# Designing an antibody Fv against a bacterial DUF86 domain-containing protein

Target sequence: MINKTLIKDRLVLLDNYLDALRSLASLPKNAFMSDKRNAAATESFLRRSLEAIFDIGRHILAKSGRMDMAAEYKAIAKGLEDIGVVDTALSEKLVQMAGYRNRLVHMYGIISDEELYDIITTELGDIREFIAAIKEYIN

Starting Fv: VH: DVQLQESGPSLVKPSQTLSLTCSVTGDSITNDRWSWIRKFPGNRLEYMGYVDTNGNTYYNPSLKSRISITRDTSKNQYYLDLNSVTTEDTATYYCANYDMEYWGQGTLVTVSA VL: DIVLTQSPATLSVTPGNSVSLSCRASQSVKVWVHWYQQKSHESPRLLIKAASRLQSGIPSRFSGSGSGTDFTLSINSVETEDFGMYFCQQAKNYNRTFGGGTKLEIK

Predicted structure:
């Protein structure tokens, strides 16, 4: 059966990463760009957030008898939609997140500091929507 | 507890813009997606659209470009504007969160000359 | 648009009997149908999410089933407080259309 304690522990981590990302996003663009440590921290927290998201998704699919959709991140997004965890709108956002995670893992200039700033100032709500969907599902 | 309340005029003339406010207490509007729904005479419900946690909007195609949903995170409010109204827009208007766990009490808006 | 057809339009029942309300979608919505109750002069009340997930505070005599295009709300042993309007809604896509409703009334 679904391990609710494991999922809740992962959601606490995700909330913590989200708070750190919000703090970085609160910086004016000039301040963010002036210190390379801001981009490095953003990259780390964003990557960890995406890994936690897909770890939660994989666990739910495995315990729901859908291991056939747990092999890659894009399949996880669609599988969660199929079983009623996330709607189509959020599923499409998760597919985009899978793309970001792949780019973050394969470094060396794939995502610029400016793109990192754009992501955390315009897209963090997607992470919040995922957290809300999981909390509702395991309730 | 999260609570929602609609406010705005109860009477709007044809061709004008219907403007409503939803005031949210008990949580920040940045933590959820927020919807407008209306109920016509005869008990027909219509989903009008929502604003997501990033501020992006998604509208019922039947309302085309007449509808605008906006929010003011500093006031913890979100808004409905419906342009060029006709008598067919007479309905009870509800605000609700996206999951529709929390609803306002509804406000009747009559469109009449 | 995904059209939801609810049947019957009106269902008369004696308290204590069980009923089933039907919602049919014009195309597959997977499990993404929600059910609402609306009593006179009240706001709608969410009963069931995603076909079968009973919401907190909703009596266990309510249950939901279905996937794809055919969905059912069941009420076992209807109580007098259950009379009113019932709506299904698809939430598969952002244009979250409602069915036309079923009125549950005393026989």
């Amino acid at each position: 059966m679904i391990n609710k304690t494991l999922i809740k522990d992962r959601l606490v981590l995700l909330d913590n990463y989200l708070d750190a990302l919000r703090s970085l996003a609160s910086l004016p663009k000039n301040a963010f760009m002036s210190d390379k440590r801001n981009a490095a921290a953003t990259e780390s927290f964003l990557r960890r957030s995406l890994e936690a998201i897909f770890d939660i998704g994989r666990h739910i699919l495995a315990k729901s008898g859908r291991m056939d959709m747990a092999a890659e991140y894009k399949a996880i997004a669609k599988g969660l939609e199929d079983i009623g965890v996330v709607d189509t709108a959020l599923s499409e956002k998760l597919v985009q997140m899978a793309g970001y995670r792949n780019r973050l893992v394969h470094m060396y200039g794939i995502i610029s500091d400016e793109e990192l700033y754009d992501i955390i100032t315009t897209e963090l709500g997607d992470i919040r929507e995922f957290i809300a969907a999981i909390k509702e599902y395991i309730n | 507890d999260v609570q929602l309340q609609e406010s705005g005029p109860s009477l709007v003339k044809p061709s004008q813009t219907l403007s409503l406010t939803c005031s949210v207490t008990g949580d920040s509007i940045t933590n959820d997606r927020w919807s407008w729904i209306r109920k016509f005479p005869g008990n027909r419900l219509e989903y009008m659209g929502y604003v997501d946690t990033n501020g992006n909007t998604y509208y019922n195609p039947s309302l085309k470009s007449r509808i605008s949903i906006t929010r003011d995170t500093s006031k913890n409010q979100y808004y409905l504007d419906l342009n060029s109204v006709t008598t067919e827009d007479t309905a009870t208007y509800y605000c609700a969160n996206y999951d529709m766990e929390y609803w306002g009490q509804g406000t009747l808006v009559t469109v009449s000359a | 648009d995904i059209v939801l057809t609810q049947s019957p339009a009106t269902l008369s029942v004696t308290p204590g009997n069980s009923v089933s309300l039907s919602c049919r979608a014009s195309q597959s919505v997977k499990v993404w149908v929600h059910w609402y109750q609306q009593k006179s002069h009240e706001s709608p009340r969410l009963l069931i999410k995603a076909a079968s997930r009973l919401q907190s505070g909703i009596p266990s005599r309510f249950s939901g089933s279905g996937s794809g295009t055919d969905f059912t709300l069941s009420i076992n042993s209807v109580e007098t407080e259950d009379f009113g309007m019932y709506f299904c809604q698809q939430a598969k896509n952002y244009n979250r259309t409602f069915g036309g409703g079923t009125k549950l009334e005393i026989k």

The site is a largely acidic surface of helices and loops, around target Glu81 to Glu92 and Thr122 to Asn139. Numbering runs sequentially along each chain and follows no antibody scheme. All structures and binding outcomes here are computed, and none is measured. Each trial modifies the incumbent, the best design so far.

## Trial 1

Problem: Are heavy-chain p.Asn31Tyr and light-chain p.Val31His predicted to improve binding over the incumbent?

Solution: No, predicted binding falls sharply. Heavy-chain Asn31 only grazes target Arg22 and Arg128, as light-chain Val31 does target Asp82 to Gly84. The larger rings may crowd these edges, but the variant has no reliable pose to check.

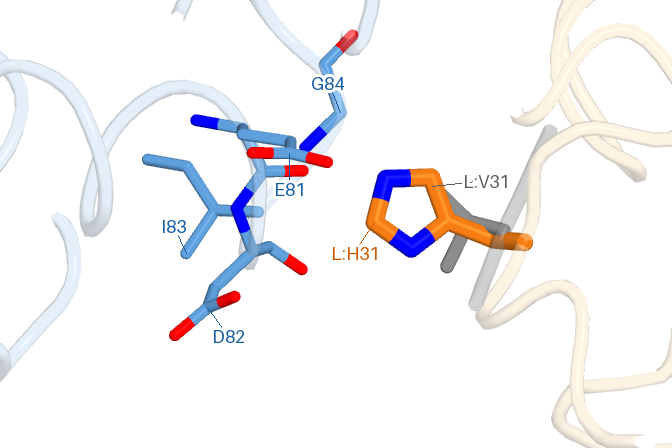
Light-chain p.Val31His near target Glu81 to Gly84, with the old side chain gray, the new orange and the target blue. These views use one predicted model apiece and draw its polar contacts as dashes; some don't hold up in repeat predictions, and the text doesn't count them.

## Trial 2

Problem: Do heavy-chain p.Tyr58Phe and light-chain p.Arg53Leu compromise predicted binding?

Solution: Yes, severely, and the pose becomes uncertain. Heavy-chain Tyr58 hardly reaches target Lys93. Light-chain Arg53, however, forms a salt bridge with target Glu136, hydrogen-bonds to the Gly84 backbone and rests against Tyr137. Leucine can make neither polar bond, so it is the likelier cause.

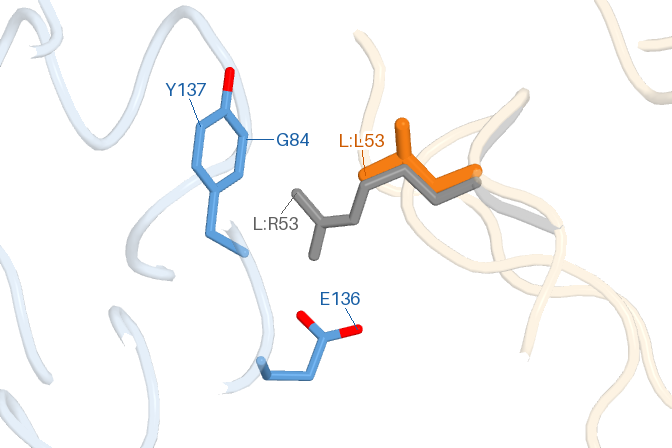
Light-chain p.Arg53Leu, overlaid on the earlier pose, with target Gly84, Glu136 and Tyr137.

## Trial 3

Problem: Would heavy-chain p.Thr53Val and light-chain p.Arg53Leu likely loosen the binder's hold?

Solution: Yes, the modelled hold is far weaker, again without a dependable pose. Valine lacks the hydroxyl that heavy-chain Thr53 offers target Glu129 and the Gly125 backbone. Suspicion falls on the repeated light-chain leucine, though it is never tested alone.

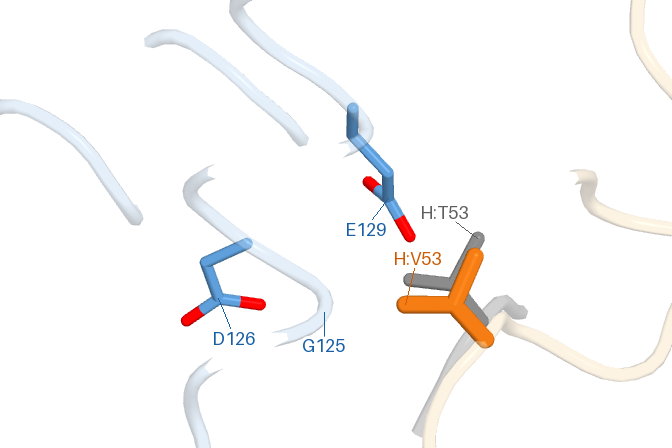
Heavy-chain p.Thr53Val, overlaid on the earlier pose, with target Gly125, Asp126 and Glu129.

## Trial 4

Problem: What is the expected outcome of heavy-chain p.Thr53Ala and p.Asn56Lys?

Solution: Probably much stronger binding, and this becomes the incumbent. Heavy-chain Ala53 gives up threonine's side-chain hydrogen bonds but still lies against target Gly125 and Glu129, keeping its backbone bond to Glu129. Heavy-chain Asn31 gains a hydrogen bond to target Arg128.

Neither residue at heavy-chain 56 makes lasting contact. A smaller side chain at 53 may seat better, or lysine may complement the acidic surface from a distance.

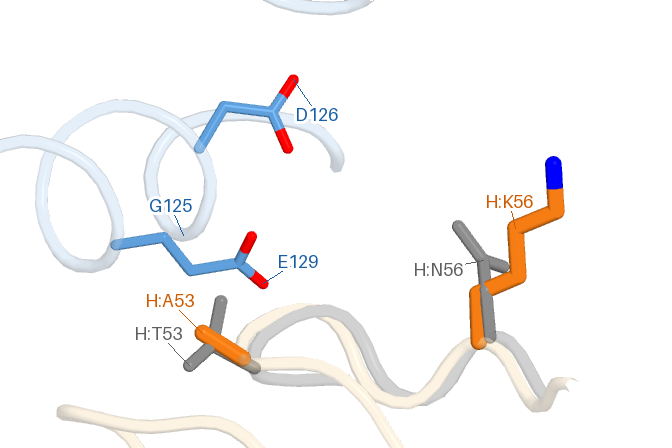
Heavy-chain p.Thr53Ala and p.Asn56Lys with target Gly125, Asp126 and Glu129.

## Trial 5

Problem: Do heavy-chain p.Tyr50Gly and p.Asp52Glu improve predicted binding?

Solution: No, it declines steeply, and no convincing pose emerges. Heavy-chain Asp52 pairs with target Lys93 but lies near Asp126 and Glu129, so a longer acid may meet more repulsion. Heavy-chain Tyr50 only brushes target Ala89, yet removing its ring could unsettle the loop.

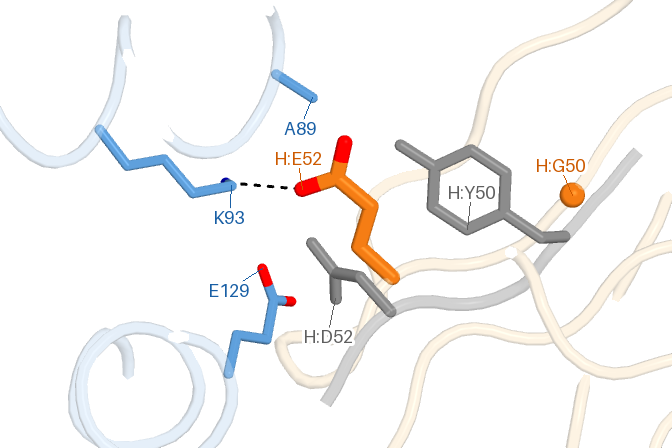
Heavy-chain p.Asp52Glu and p.Tyr50Gly with target Ala89, Lys93 and Glu129.

## Trial 6

Problem: Do heavy-chain p.Tyr58Trp and p.Asp99Ser compromise computed binding?

Solution: No, they improve it, and both carry forward. Heavy-chain Asp99 scarcely meets target Glu136, whereas Ser99 touches it and hydrogen-bonds to it. Removing an acid beside an acid plausibly helps. Heavy-chain Trp58 makes no persistent contact, but its share cannot be separated.

Light-chain Tyr94 gains contacts with target Ala89 and Glu92, while light-chain Lys30 and Arg53 lose salt bridges to target Glu81 and Glu136, respectively.

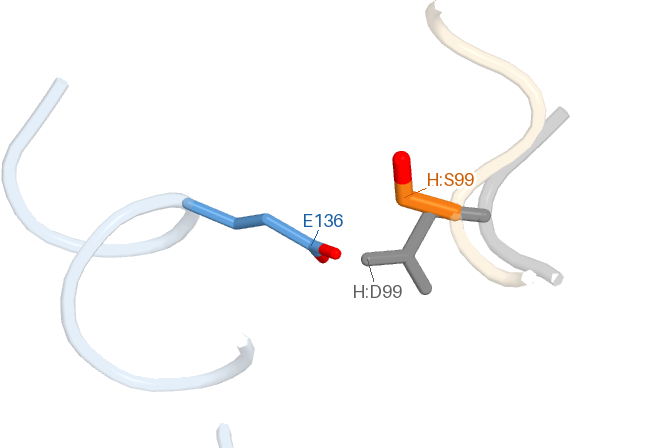
Heavy-chain p.Asp99Ser with target Glu136.

## Trial 7

Problem: Would heavy-chain p.Asn54Arg and light-chain p.Trp32Met likely weaken the hold?

Solution: Yes, the predicted loss is large. Heavy-chain Arg54 forms a salt bridge with target Asp126 but drops asparagine's hydrogen bond to the Gly125 backbone. Light-chain Met32 covers less of target Gly84 to Asp87 and loses tryptophan's bond to the Glu81 backbone. Those backbone bonds may matter more than the added charge pair.

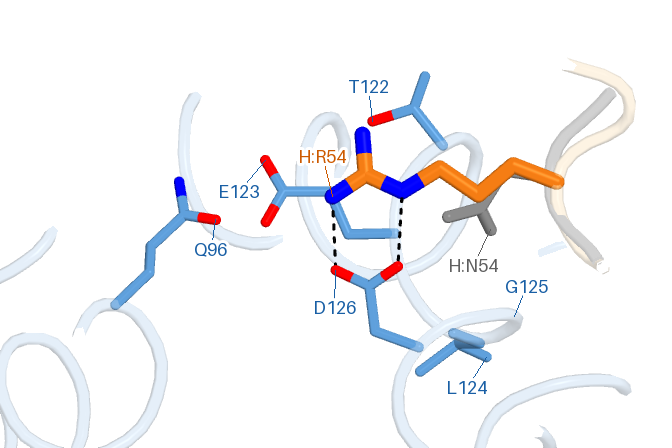
Heavy-chain p.Asn54Arg with target Thr122 to Asp126.

## Trial 8

Problem: What is expected of heavy-chain p.Ala53Pro and light-chain p.Lys49Leu?

Solution: Probably much weaker binding. Proline has no backbone NH, and the hydrogen bond from heavy-chain 53 to target Glu129 disappears. Light-chain Leu49, a framework residue, touches target Glu136 but cannot replace lysine's salt bridge. Either loss could contribute.

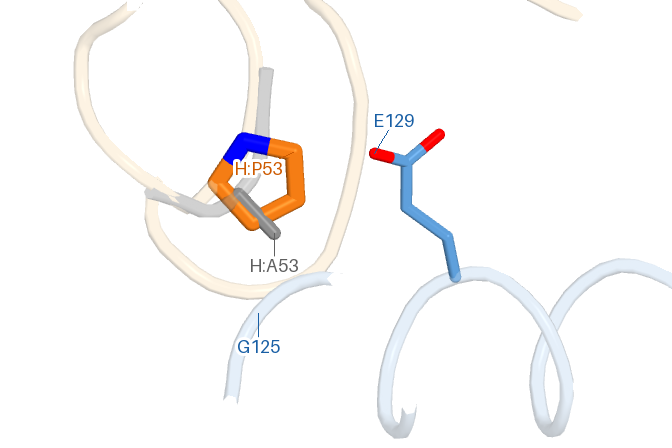
Heavy-chain p.Ala53Pro with target Gly125 and Glu129.

## Trial 9

Problem: Are heavy-chain p.Ala53Ile and light-chain p.Lys49Val predicted to bind better than the incumbent?

Solution: No, predicted binding declines. Heavy-chain Ile53 extends its contact to target Arg128 but loses the backbone bond to Glu129, perhaps because its bulk shifts the loop. Light-chain Val49 gives up the salt bridge to target Glu136, and heavy-chain Arg33 loses its own to target Asp87.

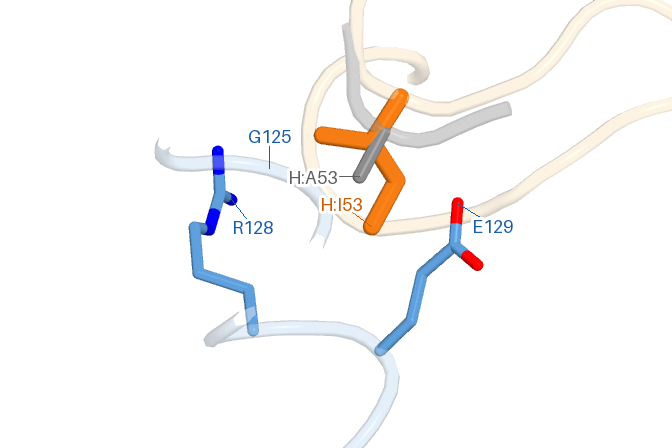
Heavy-chain p.Ala53Ile with target Gly125, Arg128 and Glu129.

## Trial 10

Problem: Do heavy-chain p.Asp32Glu and p.Ala53Ile compromise modelled binding?

Solution: Yes, greatly. Heavy-chain Glu32 escapes aspartate's unfavorable closeness to target Glu136 but finds no stable partner. Heavy-chain Ile53 again loses the backbone bond to target Glu129, suggesting that bulk fits poorly here, although the contacts do not explain the steeper fall.

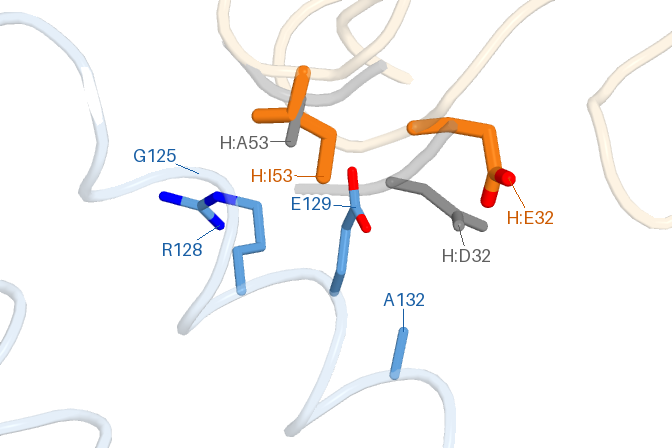
Heavy-chain p.Ala53Ile and p.Asp32Glu with target Gly125, Arg128, Glu129 and Ala132.

## Trial 11

Problem: Would heavy-chain p.Tyr98Ser and light-chain p.Trp32Gln likely loosen the hold?

Solution: Unlikely; the predicted hold tightens, making this the incumbent. Light-chain Gln32 trades tryptophan's broad packing for hydrogen bonds to the backbone of both target Glu81 and Val86. Its amide may suit this exposed backbone in a way methionine cannot.

Heavy-chain Ser98 loses tyrosine's contacts with target Asp87. At target Glu136, light-chain Arg53 regains its salt bridge while heavy-chain Ser99 loses its hydrogen bond. Neither change can be credited alone.

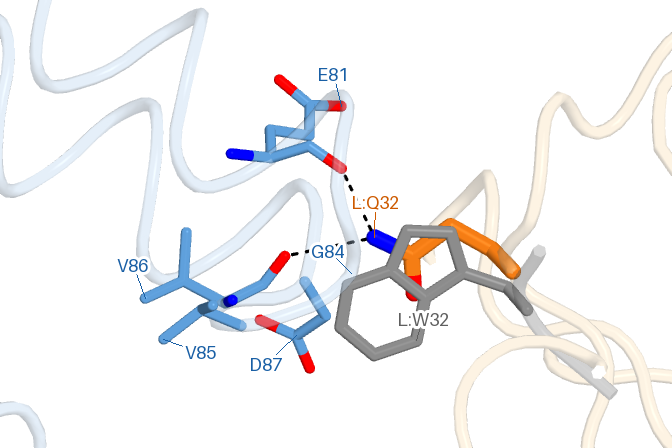
Light-chain p.Trp32Gln with target Glu81 and Gly84 to Asp87.

## Trial 12

Problem: What is the expected outcome of light-chain p.Lys49Leu and p.Tyr94Glu?

Solution: Probably diminished binding. Light-chain Tyr94 lies against target Ala89 and hydrogen-bonds to Glu92; glutamate barely reaches Ala89 and adds negative charge to an acidic neighborhood. Target Glu136 also loses its salt bridges with light-chain 49 and 53.

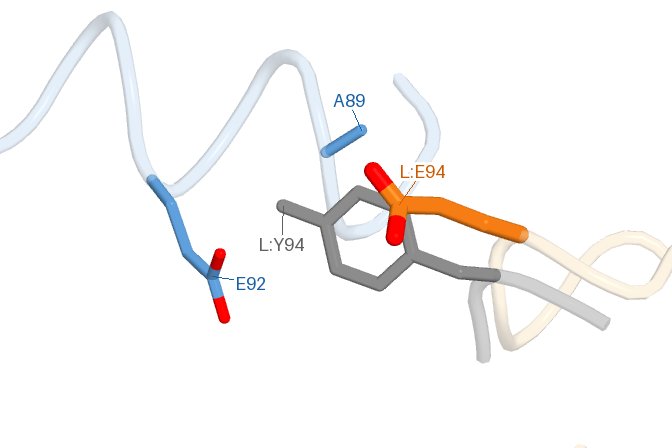
Light-chain p.Tyr94Glu with target Ala89 and Glu92.

## Trial 13

Problem: Do heavy-chain p.Asp32Tyr and light-chain p.Ala50Phe improve predicted binding?

Solution: No, it declines despite extra packing. Heavy-chain Tyr32 settles against target Ala132, and light-chain Phe50 adds target Val86 to alanine's contact with Gly84. However, light-chain Arg53 loses its salt bridge to target Glu136, which may outweigh both gains.

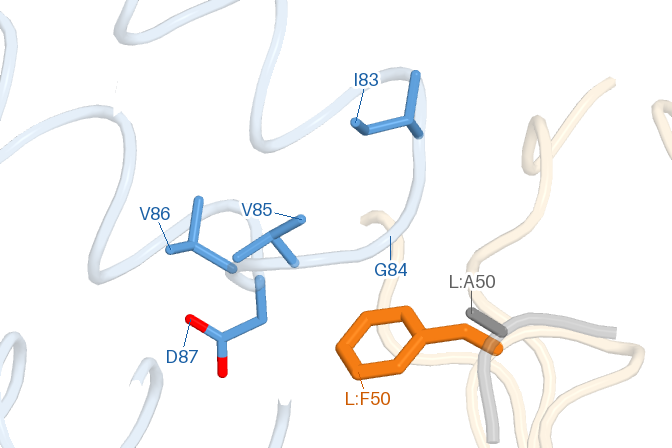
Light-chain p.Ala50Phe with target Ile83 to Asp87.

## Trial 14

Problem: Do light-chain p.Ser56Leu and p.Arg96Leu compromise computed binding?

Solution: No, they roughly match the incumbent, which stays. Either residue at light-chain 56 just skims target Asn139. Light-chain Leu96 forfeits arginine's salt bridge to target Asp87, perhaps tolerably because heavy-chain Arg33 also pairs with that acid.

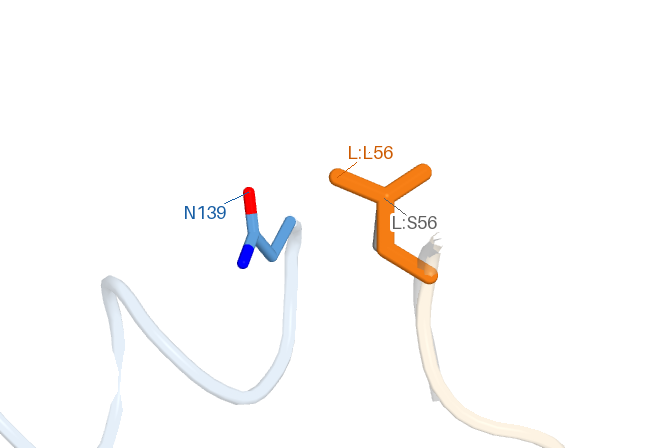
Light-chain p.Ser56Leu with target Asn139.

## Trial 15

Problem: Would heavy-chain p.Asn54Ser and light-chain p.Tyr94Gly likely weaken the hold?

Solution: Yes, the predicted hold weakens greatly. Heavy-chain Ser54 still bonds to the target Gly125 backbone but loses asparagine's hydrogen bond to Asp126 and its packing along Thr122, Glu123 and Gly125. Light-chain Gly94 abandons target Ala89 and Glu92. A new salt bridge from heavy-chain Lys56 to target Glu123 apparently cannot compensate.

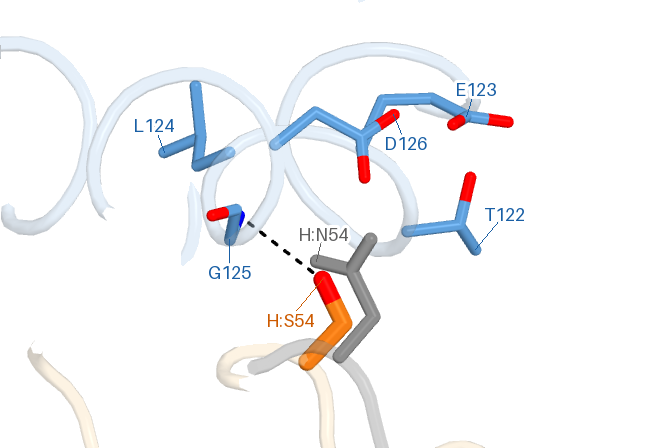
Heavy-chain p.Asn54Ser with target Thr122 to Asp126.

## What this target wants from a binder

The best design comes from trial 11, with a confidently modelled interface and far better predicted binding than the start. It carries heavy-chain p.Thr53Ala, p.Asn56Lys, p.Tyr58Trp, p.Tyr98Ser and p.Asp99Ser, plus light-chain p.Trp32Gln.

Final Fv: VH: DVQLQESGPSLVKPSQTLSLTCSVTGDSITNDRWSWIRKFPGNRLEYMGYVDANGKTWYNPSLKSRISITRDTSKNQYYLDLNSVTTEDTATYYCANSSMEYWGQGTLVTVSA VL: DIVLTQSPATLSVTPGNSVSLSCRASQSVKVQVHWYQQKSHESPRLLIKAASRLQSGIPSRFSGSGSGTDFTLSINSVETEDFGMYFCQQAKNYNRTFGGGTKLEIK

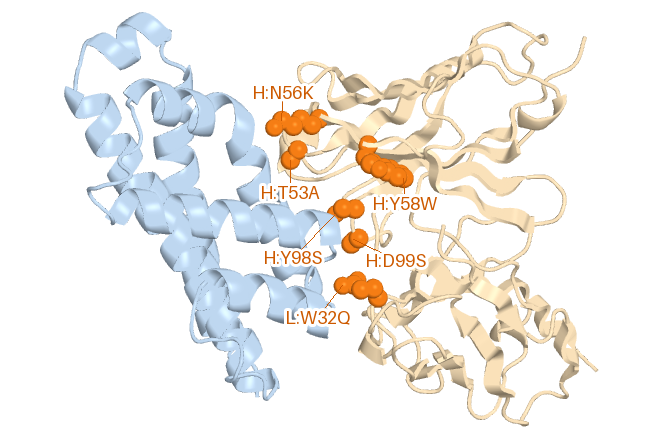
The final complex, with the target pale blue, the binder pale orange and side chains that differ from the start as orange spheres.

Because the changes come in pairs, preferences at single positions are inferences. The predictions favor positive side chains facing the target's acids: light-chain Lys49 and Arg53 at target Glu136, and heavy-chain Arg33 at target Asp87 and Glu129. Neutral serine appears preferable to aspartate at heavy-chain 99, also beside target Glu136.

They also favor well-placed hydrogen bonds. Heavy-chain 53 suits a small residue with its backbone NH available to target Glu129. Amides suit heavy-chain 54, at target Gly125 and Asp126, and light-chain 32, at the backbone of target Glu81 and Val86. Tyrosine at light-chain 94 supplies both a ring and a hydroxyl for target Ala89 and Glu92.

The predictions disfavor proline or bulky branching at heavy-chain 53, hydrophobic replacements for the basic residues at target Glu136, added acids, and extra packing gained at the expense of these polar bonds.